User: What is the target?

Advisor: It is RimM, a ribosome maturation factor from Actinomycetes, possibly just one domain of the protein.

User: Where does the binder sit? We start from a nanobody, and both chains are numbered sequentially.

Target: MFIVDTADLPTIDDPDEFYDHELEGMRVITVDGTAVGVVREVLHTAAGELLSVKADPDGREVLVPFVSAIVTSVSRETSTVCIDPPDGLLNLDQV

Starting binder: DVQLQASGGGSVQAGGSLRLSCVASQNVDSFIAIGWYRQVPGSQRERVALILLGLPLYAGSVEGRFTISRDNAKNSIYLQMNNLKPEDSAVYYCRALYYSDYWGQGTQVTVSS

Advisor: The site spans target strands bearing Leu50, Leu63 and Pro65, and loop residues including Ile70 and the tail from Pro86 to Val95. The binder's CDR2 covers the strands, CDR3 meets the start of the tail, and the framework holds its end. All structures and binding effects here are computed, not measured.

User: Are I32V, L50I and Y98M together predicted to improve binding?

Advisor: No, they make it worse. In CDR1, Ile32 rests against target Ile70 and Pro86, whereas the shorter valine only grazes Ile70. Binder position 50 still meets target Leu92, and 98 stays marginal. Thinner packing may contribute, but no single edit can be blamed.

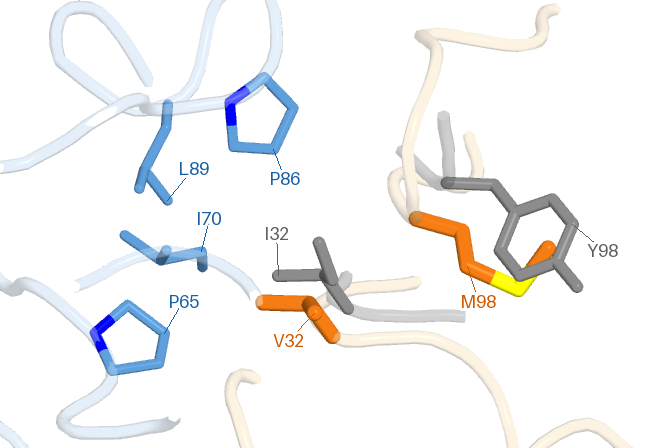
I32V and Y98M near target Ile70 and Pro86, with old side chains gray, new ones orange and target residues blue. Only one of the repeated predictions is pictured each time, with dashes for its possible hydrogen bonds; the discussion ignores those that don't recur across predictions.

User: Is the L55W mutant predicted to bind more strongly or more weakly than the best design so far?

Advisor: More weakly. In CDR2, Leu55 touches target Leu50, and tryptophan adds target Leu43 and Thr45. The broader contact doesn't explain the loss, and the starting design stays.

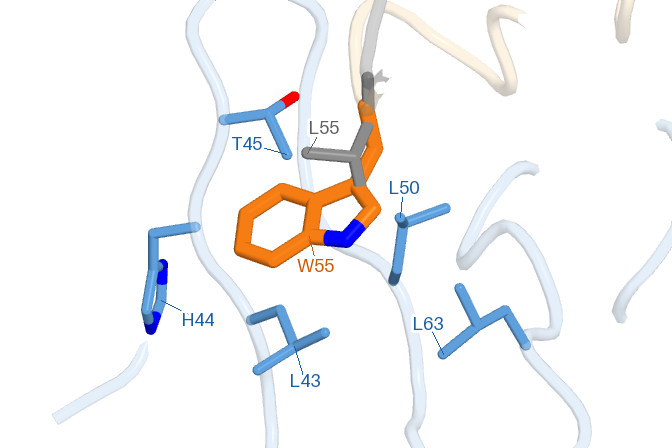
L55W beside target Leu43, Thr45 and Leu50.

User: Say we engineer D101N into the binder. Predicted gain, loss or no real change?

Advisor: Gain, and it is kept. In CDR3, Asp101 hardly reaches target Asp87, while asparagine hydrogen-bonds to that residue's backbone. The amide can donate a hydrogen bond and probably relieves repulsion between the acids. Binder Tyr37 also picks up target Val95.

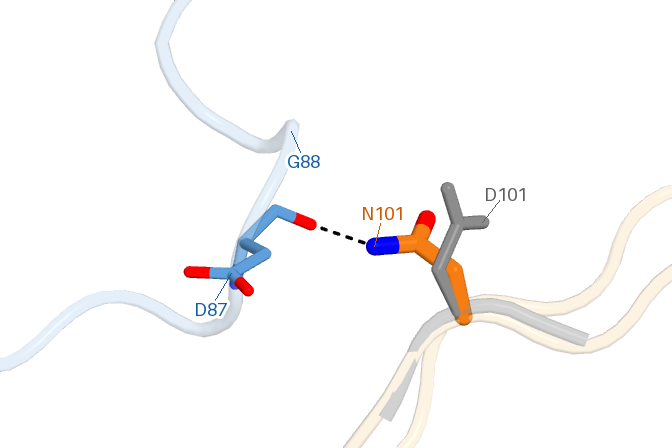
D101N near target Asp87 and Gly88, with the old binder laid onto the new pose.

User: Do L52V, L97R and Y99F improve predicted binding?

Advisor: No, it is far worse, and the binder cannot be placed reliably. Binder Leu52 normally covers target Leu50, Leu63, Pro65 and Leu92, and binder Leu97 meets target Pro86 and Leu89, while Tyr99 is peripheral. Shrinking one hydrophobic anchor and charging another could both hurt.

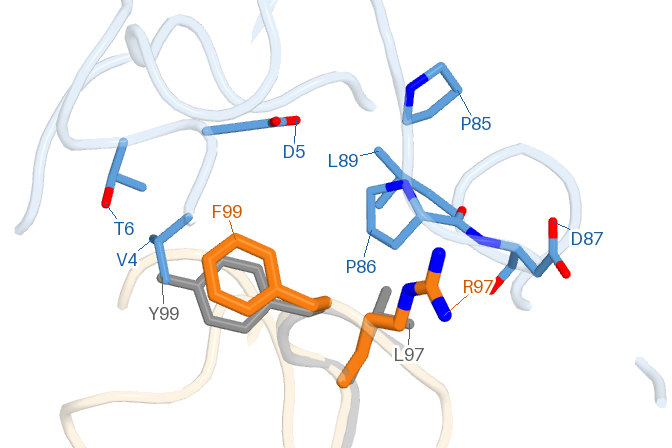
L97R and Y99F near target Pro86 and Leu89, with the mutant laid onto the earlier design's pose.

User: Is L50F expected to make a stronger binder or a weaker one?

Advisor: A much weaker one, with no dependable binding position. The binder's Leu50, in CDR2, lies against target Leu92. Phenylalanine is also hydrophobic, so the trouble may be fitting its rigid ring.

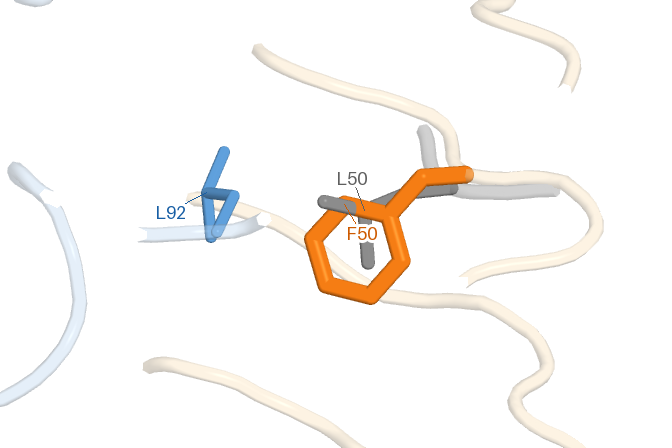
L50F beside target Leu92.

User: Say we introduce Y98L. What change is predicted?

Advisor: No real change, so Tyr98 stays. Tyrosine and leucine both just brush target Pro86, suggesting that this CDR3 ring contributes little directly.

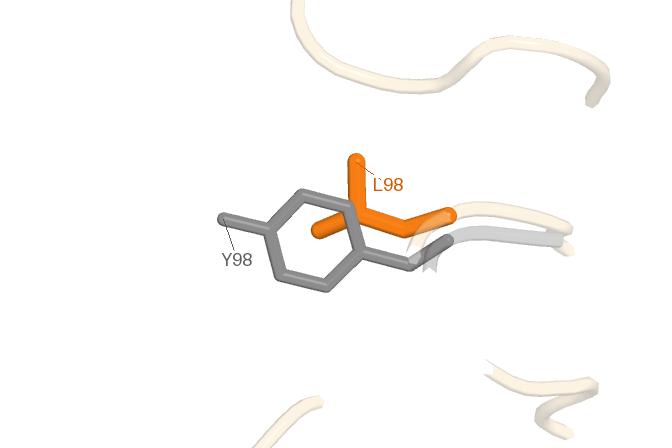
Y98L, with no target residue close enough to draw.

User: Does L97M improve predicted binding?

Advisor: Yes, greatly, and it joins D101N in the best design so far. Methionine meets target Pro86 and Leu89, just as leucine does. The unchanged partners don't explain so large a gain, though a flexible, unbranched chain may settle against them more closely.

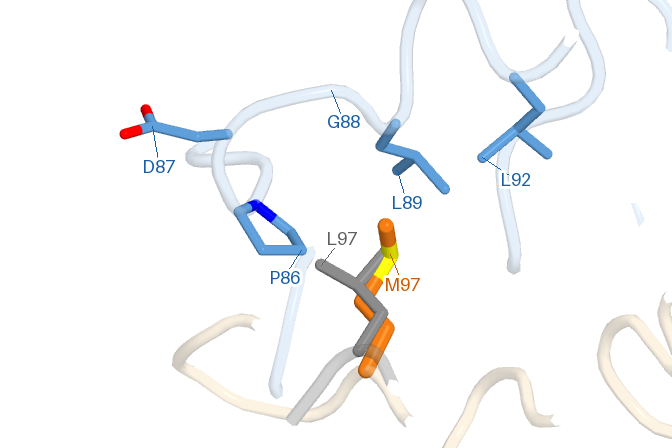
L97M among target Pro86, Gly88, Leu89 and Leu92.

User: Is the L50R mutant predicted to be stronger or weaker?

Advisor: Far weaker, and its placement is uncertain. A long, charged side chain replaces the leucine facing target Leu92. Taken with phenylalanine, this suggests a spot suited to a compact hydrophobic residue.

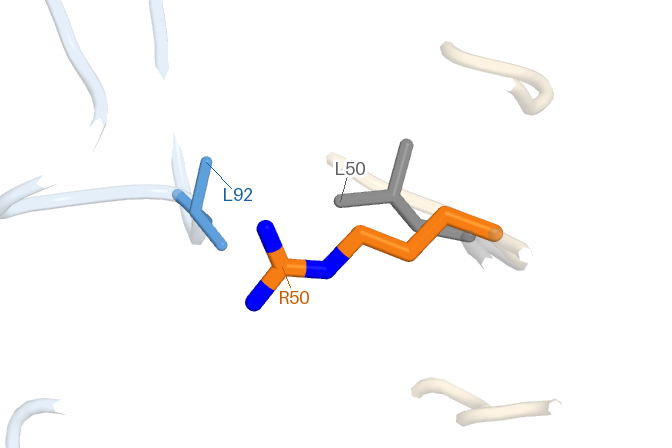
L50R near target Leu92, with the mutant laid onto the earlier design's pose.

User: Say we make Y99R. Predicted gain, loss or neither?

Advisor: Neither, and it isn't kept. In CDR3, Tyr99 now leans on target Ala69, and arginine instead hydrogen-bonds to that residue's backbone. Binder Leu53 also loses target Glu49. The new bond brings no net benefit.

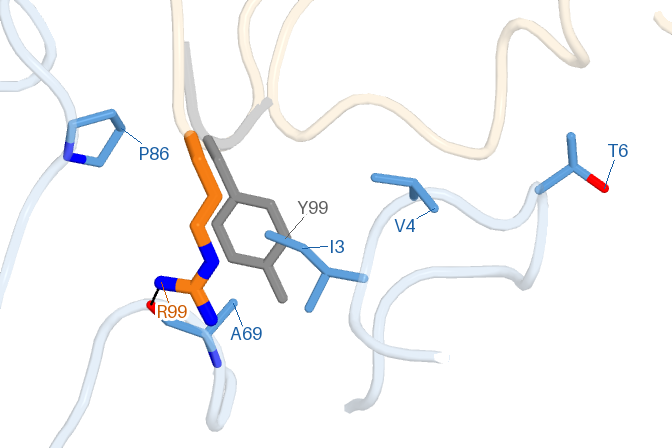
Y99R near target Ala69 and Pro86.

User: Is Y98V predicted to improve binding?

Advisor: No, it makes binding far worse. Valine skims target Pro86 as tyrosine does, but binder Leu53 loses target Glu49 and Val67. Since leucine is tolerated at 98, valine's branching next to the backbone may disturb the loop and shift the binder.

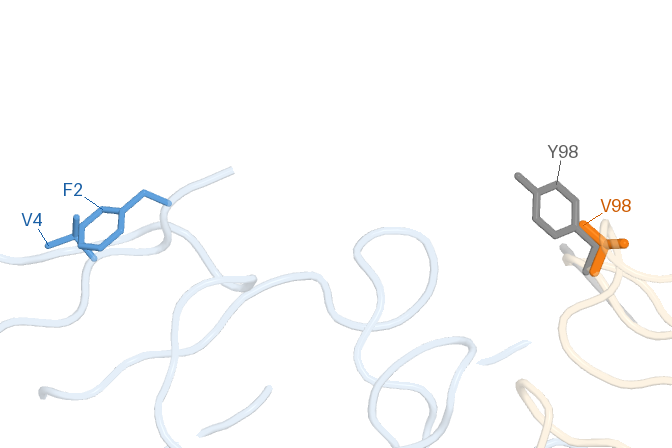
Y98V with target Phe2 and Val4.

User: Should we expect stronger or weaker binding from I32L?

Advisor: Neither; predicted binding is equivalent, and Ile32 stays. Both isomers cover target Ile70, although binder Leu52 loses target Pro65. Either hydrophobic shape seems to serve.

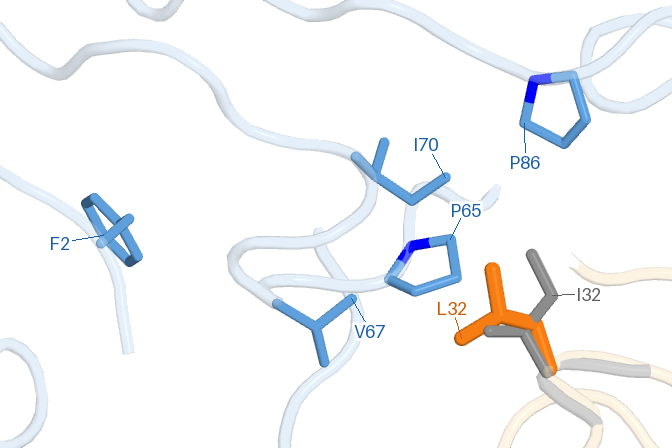
I32L near target Pro65, Ile70 and Pro86.

User: Say we put in Y99F alone. Gain or loss in predicted binding?

Advisor: No real change, so it is set aside. Without the hydroxyl, the ring only skirts target Ala69 and Pro86, and binder Leu53 loses target Glu49. This suggests the earlier loss with L52V and L97R comes mainly from one or both of those edits.

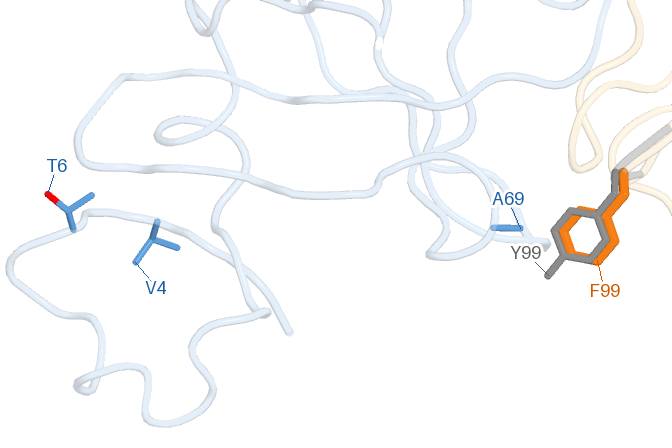
Y99F near target Thr6 and Ala69.

User: Do I32R, L50Y and R95N improve predicted binding?

Advisor: No, they make it far worse, leaving no trustworthy arrangement. They replace the hydrophobic partners of target Ile70 and Leu92, plus a CDR3 arginine that lightly touches the target's tail. Tyrosine at 50 fits the earlier trouble with bulky residues there, but its share is unknown.

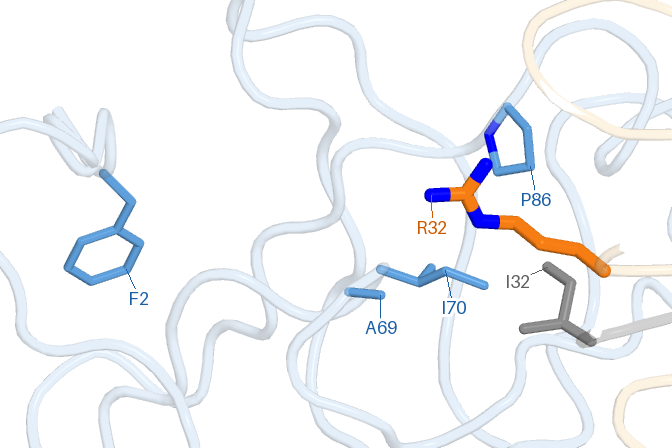
I32R near target Ile70 and Pro86.

User: Is S30R predicted to be a stronger binder or a weaker one?

Advisor: Neither, and Ser30 stays. This CDR1 position makes no lasting target contact with either residue, so the charge has no evident partner. Binder Leu53 loses target Glu49, apparently at little cost.

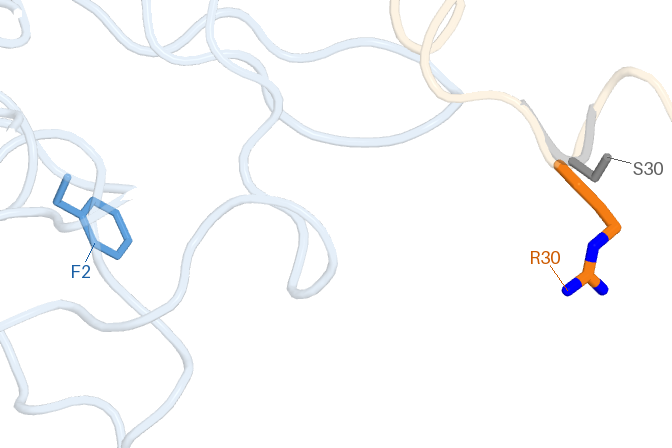
S30R with target Phe2.

User: Say we combine V28I, I32M and R95K. What is the prediction?

Advisor: Loss. Binder position 28 stays clear of the target, and Met32 keeps target Ile70. Binder Arg95 brushes target Asp87, Gly88, Leu92 and Val95, whereas lysine reaches only Val95. CDR2 also loses target Glu49, Pro65 and Val67. That looser fit may matter, but the edits can't be separated.

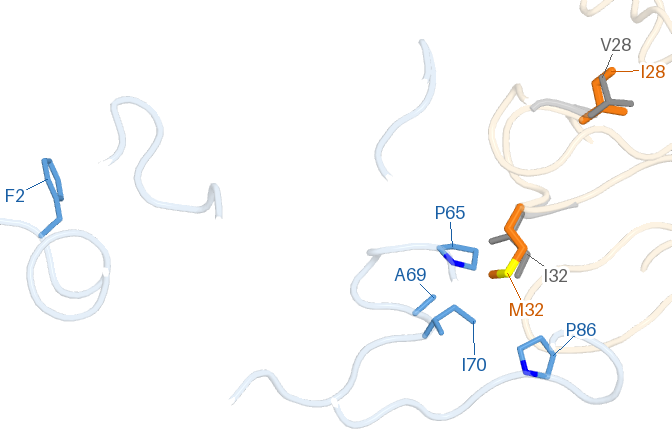
I32M and V28I with target Phe2, Ile70 and Pro86.

User: Are L53Y, Y98K and Y99S predicted to improve binding?

Advisor: Yes, and all three are carried forward. In CDR2, Tyr53 preserves leucine's backbone hydrogen bond to target Thr45 and its contacts with target Ala47 through Leu50, Pro65 and Val67. It adds a hydrogen bond to the backbone of target Ala47. Lys98 and Ser99 only graze target Pro86, giving up the Ala69 contact, while Met97 gains target Gly88. A ring that both covers surface and hydrogen-bonds is a plausible cause, though it is never tested alone.

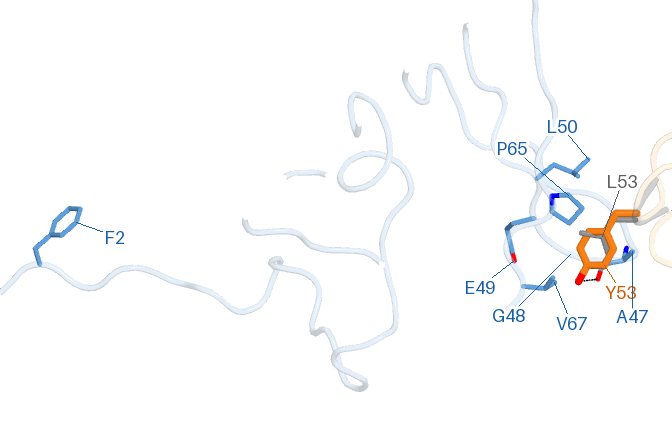
L53Y against target Ala47, Gly48, Glu49, Leu50, Pro65 and Val67.

User: With L52G, G54I and L55W, is predicted binding stronger or weaker?

Advisor: Far weaker, with the binder's position unresolved. Glycine removes the side chain covering target Leu50, Leu63 and Pro65. Isoleucine adds bulk near target Thr45 and Ala47, and L55W is already unfavorable alone in the starting design. Any of these could disrupt CDR2.

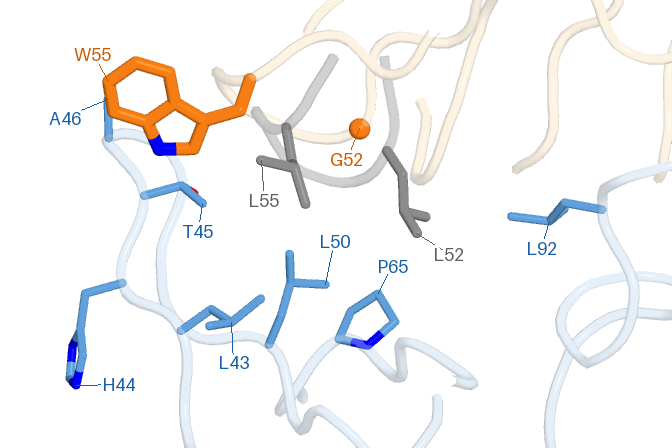
L52G and L55W near target Thr45, Leu50 and Pro65, with the mutant laid onto the earlier design's pose.

User: Say we engineer in N101K. Predicted gain, loss or no real change?

Advisor: A large loss. Lysine trades asparagine's hydrogen bond for a salt bridge with target Asp87. Meanwhile, binder Gln44 loses target Gln94 and Val95, and binder Arg45 loses its backbone hydrogen bond to that valine. The charge pair seems to come at the expense of the framework's hold on the tail.

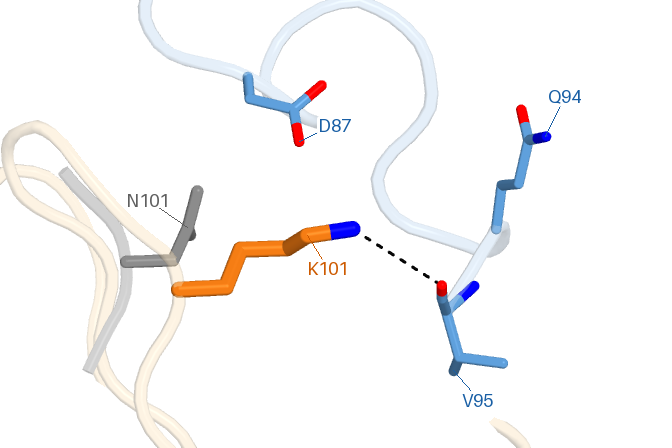
N101K with target Asp87, Gln94 and Val95.

User: Does P56I improve predicted binding?

Advisor: No, it's roughly neutral and isn't kept. Neither residue at this CDR2 position steadily touches the target. Neighboring Leu55 loses target Leu50, suggesting that contact is dispensable.

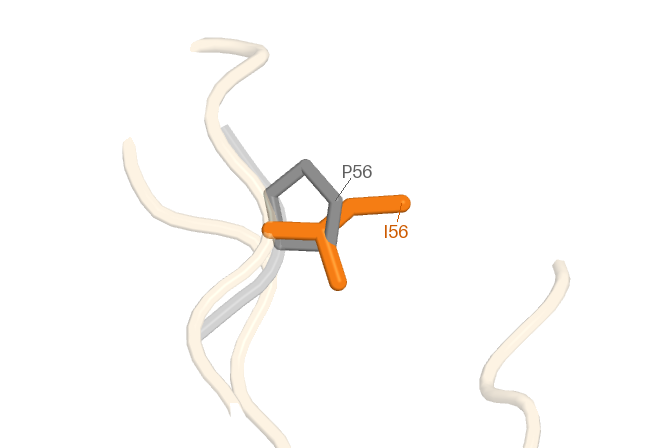
P56I, with no target residue near enough to draw.

User: Which design is best overall?

Advisor: The one carrying L53Y, L97M, Y98K, Y99S and D101N. It is predicted to bind far better than the start, with a confidently modelled interface.

Final binder: DVQLQASGGGSVQAGGSLRLSCVASQNVDSFIAIGWYRQVPGSQRERVALILYGLPLYAGSVEGRFTISRDNAKNSIYLQMNNLKPEDSAVYYCRAMKSSNYWGQGTQVTVSS

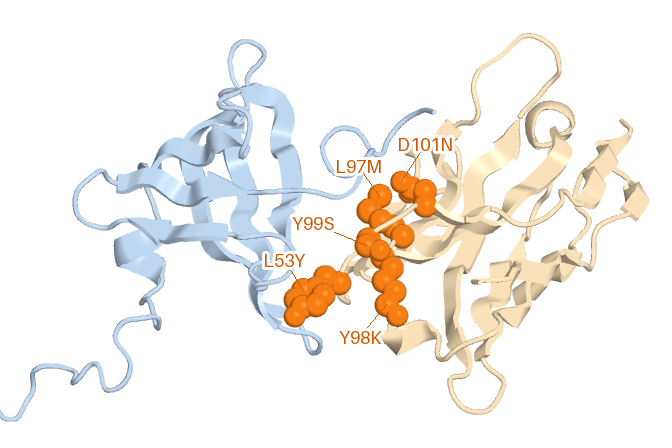
The final complex, with the target pale blue, the binder pale orange and side chains that differ from the start as orange spheres.

User: What does this target want from a binder?

Advisor: The predictions favor hydrophobic cover edged with hydrogen bonds to the target's backbone. On the binder, that means leucine at 50 against target Leu92, leucine at 52 and 57 over the strands, and isoleucine or leucine at 32 against target Ile70. Methionine at 97 suits target Pro86 and Leu89, and neutral asparagine at 101 suits the backbone of target Asp87. Tyrosine at 53 looks useful, though the evidence comes from a combination. Framework Tyr37, Gln44, Arg45, Arg47 and Trp103 hold the target's tail, including a salt bridge from Arg47 to target Asp93, but are never varied.

Binder positions 30, 56 and 99 tolerate the replacements tried. The predictions disfavor bulk or charge at 50, tryptophan at 55, valine at 98 and lysine at 101, and probably a smaller residue at 52. An added contact or salt bridge is no guarantee of a gain, especially when the hold on the tail loosens.